# Swaps in a minibinder against holo-[acyl-carrier-protein] synthase

The target is holo-[acyl-carrier-protein] synthase from Burkholderia pseudomallei.

Target sequence: MAIYGIGTDLAQVSRIAAVLERTGGRFAEKVLGPDELRVFHARRARSEARGIAFLATRFSAKEAFSKAIGLGMHWPMTWRALQTLNRPSGEPYVVASGELAAWLDARGITARVTVSDERDYAVTFVVAEAPDHVAAARSGAAS

Starting binder: SEKEIMKKIHKEWDKITKEGAKEILKELKENPGMSKKEIQKLLKRVAKRALKEIKEATKRLSQ

Modelled complex:
Amino acid sequence: MAIYGIGTDLAQVSRIAAVLERTGGRFAEKVLGPDELRVFHARRARSEARGIAFLATRFSAKEAFSKAIGLGMHWPMTWRALQTLNRPSGEPYVVASGELAAWLDARGITARVTVSDERDYAVTFVVAEAPDHVAAARSGAAS
Amino acid sequence: SEKEIMKKIHKEWDKITKEGAKEILKELKENPGMSKKEIQKLLKRVAKRALKEIKEATKRLSQ
């Protein structure tokens, strides 16, 4: 197993709040996968600020993941195809679905996510790993 | 065991990325006027250093 890629991204909480308000809530529906959306609504029902913070972390994680696997937001990477969820311990993890899951499985790619946030920002790192020959092939083809 | 080695490696990866994320947040707090371009440069620089540290830790712990 070797490092396939790394990505990081930042989401400003106030900008996420503004987009959510401007779109009448539809931004969350376009970005969040089904399990994330359920958690978002539950958190927002208790506090608008908690919902917005959650959305900021997940938006940041999707962007960081897209960089780590080298696809950006291009097929098979889509917003809702990649979810960041929490284990009972609170540890975050990523789950892929659909064509993205198939694409990752075909390459043996797995990823780890780190989420760090404060009042104003969410910052996310993603580290992807894969079998040596897969990781080496990316290094030869990618910048 | 191989499984225990990978656990230690992944723990070190998570430590390195957490430290990188904290550095980014600290820079933003200390430099609230940073432009979008300056922020992207910061993210790129920290990610590049984190990748180097992750590769070094993986090699060290695998031996």

All structures and effects on binding described here are computed predictions, not laboratory measurements.

1. The first variant swaps Lys18 to Ser in the binder's first helix, where the lysine lies against target Thr114 and hydrogen-bonds to the backbone of target Val115. Predicted binding is weaker. Serine only grazes Thr114 and is probably too short to reach that backbone. The starting design remains the baseline, the best design so far.

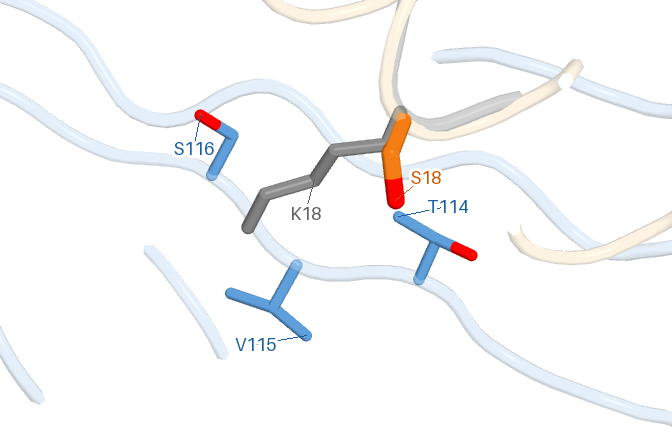
Binder Lys18 (gray) to Ser (orange), with target Thr114, Val115 and Ser116 in blue. Here and below, any dashes link polar atoms that lie close in one sampled model; the text counts only contacts that most of the models share.

2. In the binder's second helix, Ala50 to Leu replaces a methyl group that just brushes target Ile6 and Phe125. Predicted binding is much stronger. Leucine settles against Phe125, likely burying hydrophobic surface that alanine leaves uncovered. Leu50 joins the baseline.

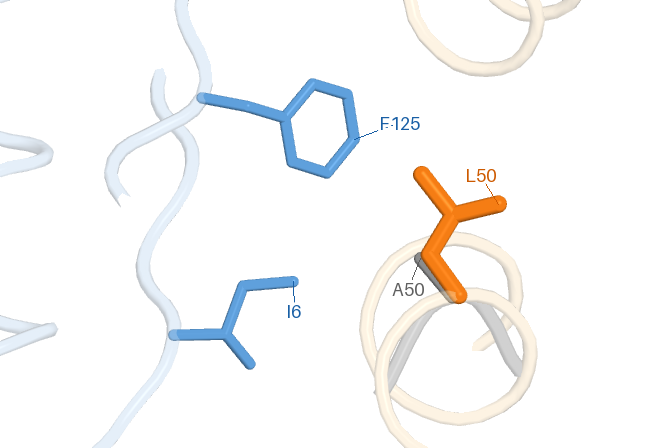
Ala50 to Leu, beside target Ile6 and Phe125.

3. Ala47 to Leu comes together with Leu50 to Tyr. The alanine skims target Ile6, Thr8 and Phe125, while Leu50 rests on Phe125. The pair is predicted to be severely damaging. Leu47 engages all three neighbors, but Tyr50 finds no lasting contact, and binder Lys55 leaves target Ile3. Losing the leucine at 50 is a plausible cause, though the swaps cannot be separated.

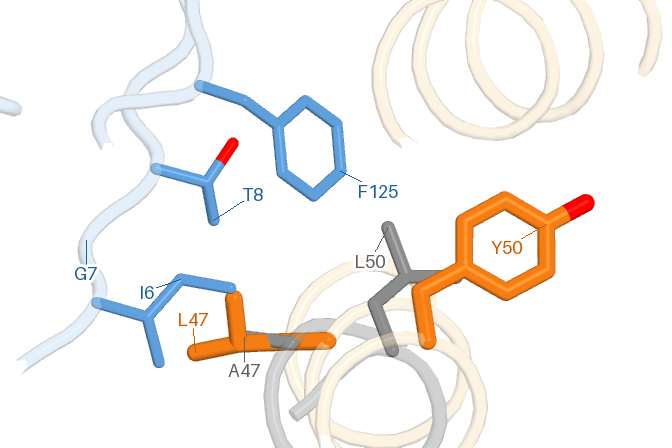
Ala47 to Leu and Leu50 to Tyr, with target Ile6, Thr8 and Phe125.

4. Ile54 to Val shortens a second-helix side chain that sits on target Ile3. Predicted binding is greatly reduced. Valine still meets Ile3, while the distant binder Leu25 loses target Tyr121. The binder may seat differently, but the contacts do not explain so large an effect.

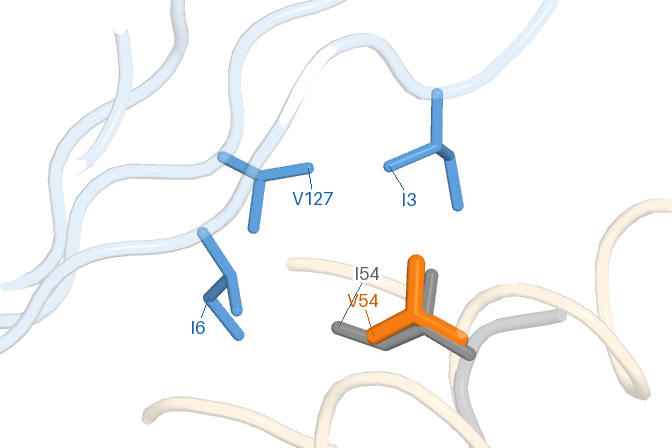
Ile54 to Val, near target Ile3, Ile6 and Val127.

5. This variant combines Trp13 to Phe with Leu50 to Glu. The tryptophan covers target Ile3, Val127 and Glu129, and the leucine contacts target Phe125. Predicted binding is far weaker. Both new residues keep those partners, and binder Val46 also reaches Phe125. Burying a carboxylate against a hydrophobic ring is probably costly, although the smaller ring at 13 may contribute.

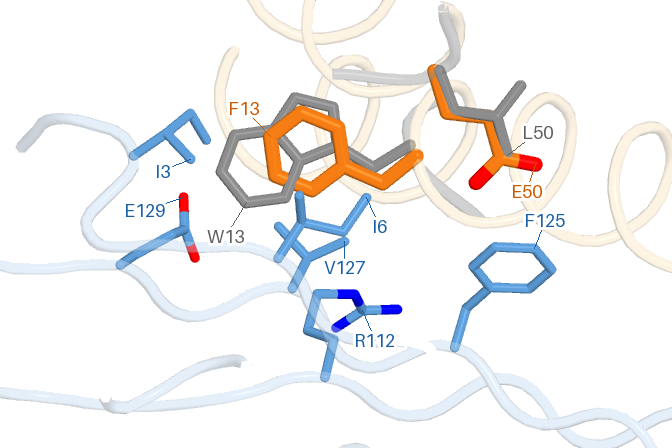
Trp13 to Phe and Leu50 to Glu, with target Ile3, Phe125, Val127 and Glu129.

6. Ile54 to Tyr puts an aromatic ring where isoleucine meets target Ile3. The swap is predicted to be highly damaging. Tyrosine keeps Ile3 and hydrogen-bonds to target Glu129, but binder Trp13 loses its packing on both, and binder Ala21 comes off target Phe125. The ring seems to compete with Trp13 for space.

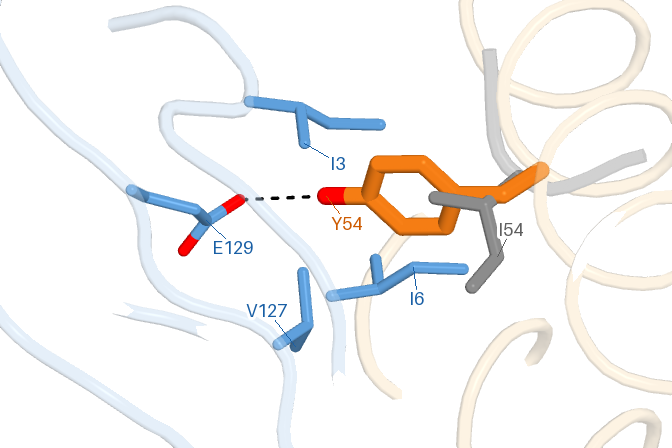
Ile54 to Tyr, with target Ile3, Val127 and Glu129.

7. Leu25 to Ile alters a first-helix residue that spans target Ser116, Asp117, Glu118, Tyr121 and Val123. Predicted binding is reduced. Isoleucine retains only Glu118 and Val123, probably because branching next to the backbone shortens its reach. A new salt bridge from binder Lys29 to target Glu118 apparently does not compensate.

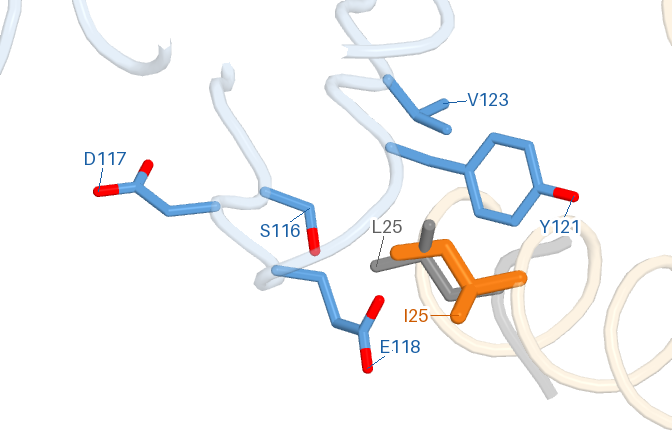
Leu25 to Ile, with target Ser116, Asp117, Glu118, Tyr121 and Val123.

8. Thr17 to Ile and Ala21 to Ile change successive turns of the first helix. The threonine touches target Thr114 and Phe125, hydrogen-bonding to the former, and the alanine lies on target Val123 and Phe125. Together the swaps are predicted to be advantageous. Ile17 keeps both partners without the hydrogen bond, and Ile21 bridges Thr114 and Val123. Binder His10 gains a hydrogen bond to target Arg112, which binder Trp13 now touches too. Fuller nonpolar coverage of the strands is the likely benefit, though neither swap can be credited alone. Both enter the baseline.

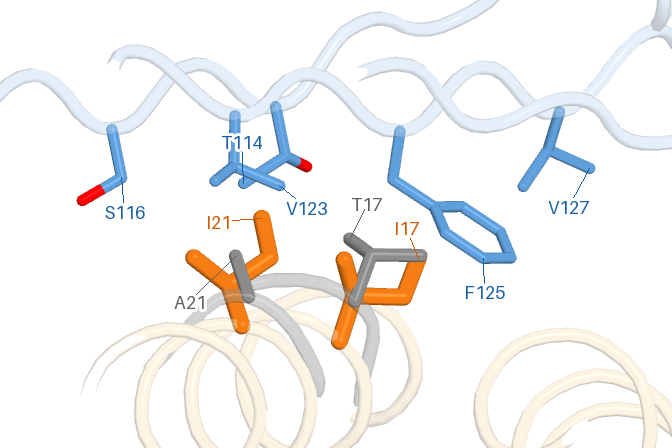
Thr17 to Ile and Ala21 to Ile, over target Thr114, Val123 and Phe125.

9. Ile17 to Asn is paired with Lys29 to Tyr. The isoleucine rests on target Thr114 and Phe125, whereas the lysine has no consistent partner. Predicted binding is much weaker. Asn17 keeps the same neighbors, Tyr29 hydrogen-bonds to target Asp120, and the binder shifts on the target. An amide may be poorly satisfied beside Phe125, but either swap could drive the movement.

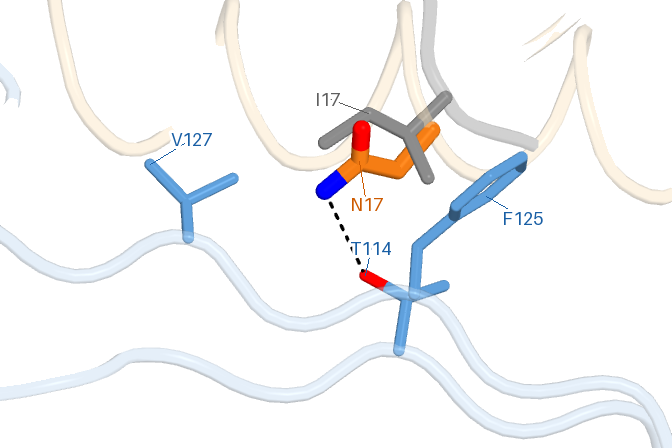
Ile17 to Asn, with target Thr114, Phe125 and Val127.

10. Lys36 to Asn and Lys55 to Leu remove charges from the second helix. Lys36 sits near the similarly charged target Arg15, and Lys55 only grazes target Ile3. The combination is predicted to be damaging. Asn36 makes no steady contact, and Leu55 packs against Ile3. Both changes look reasonable locally, so the contacts leave this result unexplained.

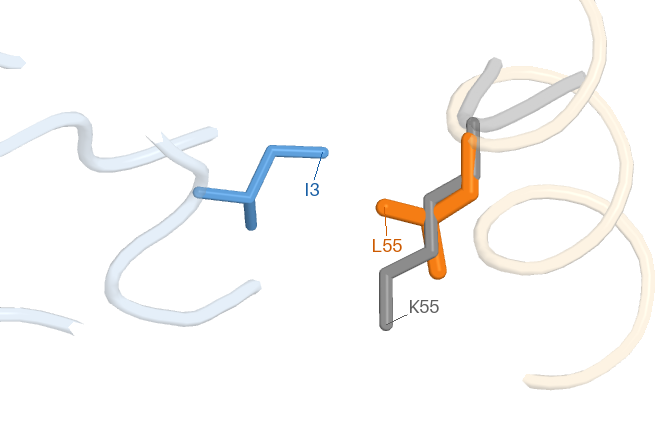
Lys55 to Leu, next to target Ile3.

11. Here Ile17 to Leu accompanies Leu25 to His. The isoleucine contacts target Thr114 and Phe125, and Leu25 in this baseline contacts target Glu118 and Val123. Predicted binding is essentially unchanged. Leu17 extends to target Val127, His25 trades Val123 for target Tyr121, and binder His10 loses its hydrogen bond to target Arg112. Gains and losses may cancel, and the baseline stays as it is.

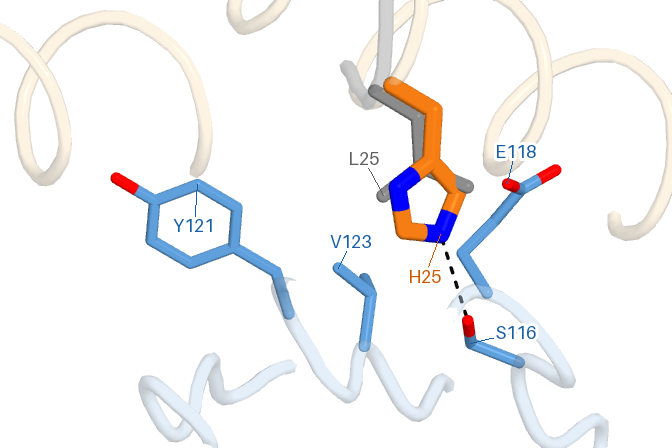
Leu25 to His, with target Ser116, Glu118, Tyr121 and Val123.

12. Ile17 to Ala and Ile21 to Val trim side chains that share target Thr114 and also touch target Phe125 and Val123, respectively. This variant has weaker predicted binding. Those contacts survive, and Val21 adds target Ser116 and Phe125, but binder His10 and Trp13 lose interactions with target Arg112. Smaller side chains probably fill the space less well, even when they have more neighbors.

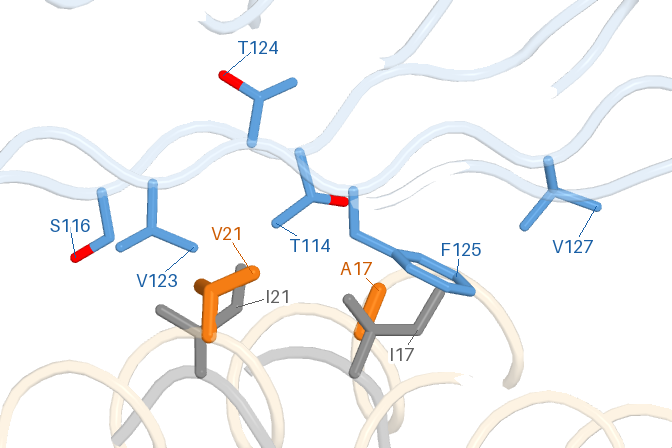
Ile17 to Ala and Ile21 to Val, with target Thr114, Ser116, Val123 and Phe125.

13. Ile17 to Tyr and Ile21 to Gly redistribute bulk over the same patch of target Thr114, Val123 and Phe125. Predicted binding is sharply reduced. Tyr17 touches target Thr114, Phe125 and Val127, while Gly21 scarcely reaches target Ser116 and Phe125. Glycine may leave a cavity and loosen the helix, and tyrosine may be too large for its site.

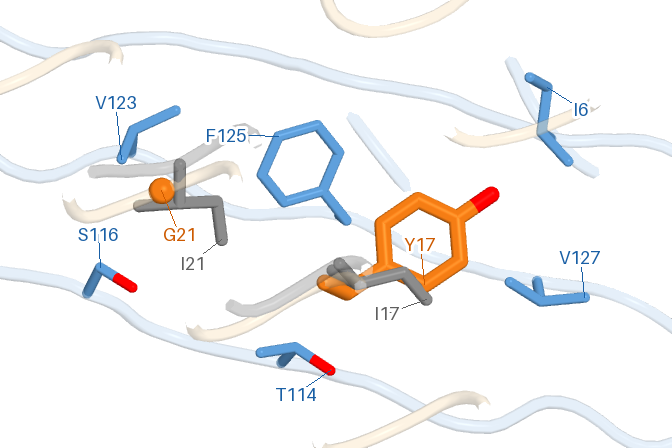
Ile17 to Tyr and Ile21 to Gly, with target Thr114, Ser116, Phe125 and Val127.

14. His10 to Trp and Ala47 to Tyr enlarge a residue on each helix. The histidine packs against and hydrogen-bonds to target Arg112 and Glu129, and the alanine lightly touches target Ile6, Thr8 and Phe125. These swaps are predicted to be very damaging. Trp10 keeps only the packing on Arg112. Tyr47 lies on Ile6 and Thr8, while binder Leu43 loses target Thr8 and Asp9. Lost hydrogen bonds, crowding by tyrosine or both could be responsible.

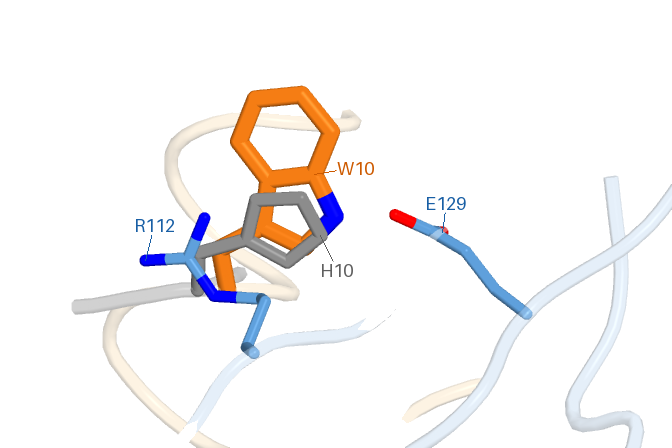
His10 to Trp, beside target Arg112 and Glu129.

15. Ile17 to Leu now comes with Leu25 to Phe. The isoleucine sits on target Thr114 and Phe125, and Leu25 on target Glu118 and Val123. Predicted binding is improved. Leu17 again adds target Val127, and Phe25 spreads across target Ser116, Asp117, Glu118, Tyr121 and Val123. Variant 11 differs only in having histidine at 25, so phenylalanine appears the better partner for Leu17, probably because its larger, nonpolar ring covers more surface. Both swaps pass into the baseline.

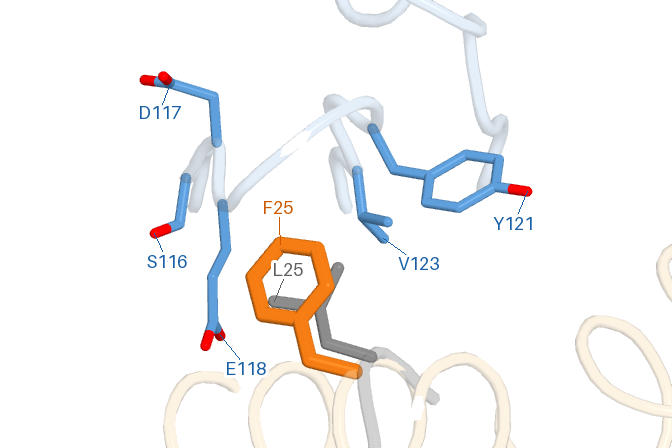
Leu25 to Phe, with target Ser116, Asp117, Glu118, Tyr121 and Val123.

16. Leu17 to Tyr replaces the side chain lying across target Thr114, Phe125 and Val127. Predicted binding is far weaker. Tyrosine retains these partners, but binder Ile21 loses target Val115 and Val123, and binder Leu51 loses target Ile3. The ring probably props its neighbors away from the strands, which may also contribute in variant 13.

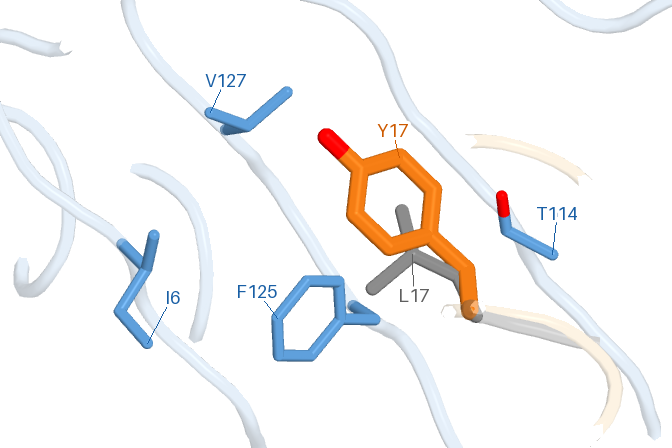
Leu17 to Tyr, with target Thr114, Phe125 and Val127.

The best design overall is variant 15, which carries Thr17 to Leu, Ala21 to Ile, Leu25 to Phe and Ala50 to Leu. Its interface is modelled with confidence, and its predicted binding is much stronger than that of the starting design.

Final binder: SEKEIMKKIHKEWDKILKEGIKEIFKELKENPGMSKKEIQKLLKRVAKRLLKEIKEATKRLSQ

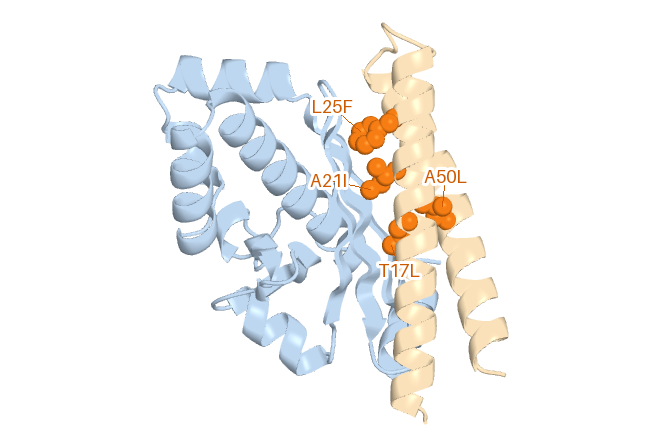
The final complex, with the target pale blue, the binder pale orange and side chains that differ from the start as orange spheres.

The predictions favor a binder that covers this target's strands with closely fitted nonpolar side chains, centered on target Phe125. On the first helix, that means a medium aliphatic residue such as leucine at 17, isoleucine at 21 and phenylalanine at 25, although these preferences come largely from paired swaps. On the second helix, leucine at 50 gives the clearest single gain, and 54 prefers isoleucine to both valine and tyrosine.

At one end of the interface, the predictions favor keeping binder His10 and Trp13 against target Arg112 and Glu129, with binder Leu51 nearby on target Ile3 and Ile6. Further along, binder Ile24 rests on target Val123 and Phe125, and binder Leu28, Ile39 and Leu43 cover target Leu10, though these aliphatic positions are untested. At binder position 18, lysine is preferred to serine.

The predictions argue against tyrosine at 17 or 54, valine at 54 and isoleucine at 25. Less directly, they disfavor glutamate or tyrosine at 50, asparagine at 17, tryptophan at 10, bulky residues at 47 and small ones at 17 and 21. An added hydrogen bond or salt bridge is not expected to help when it comes at the expense of the surrounding packing.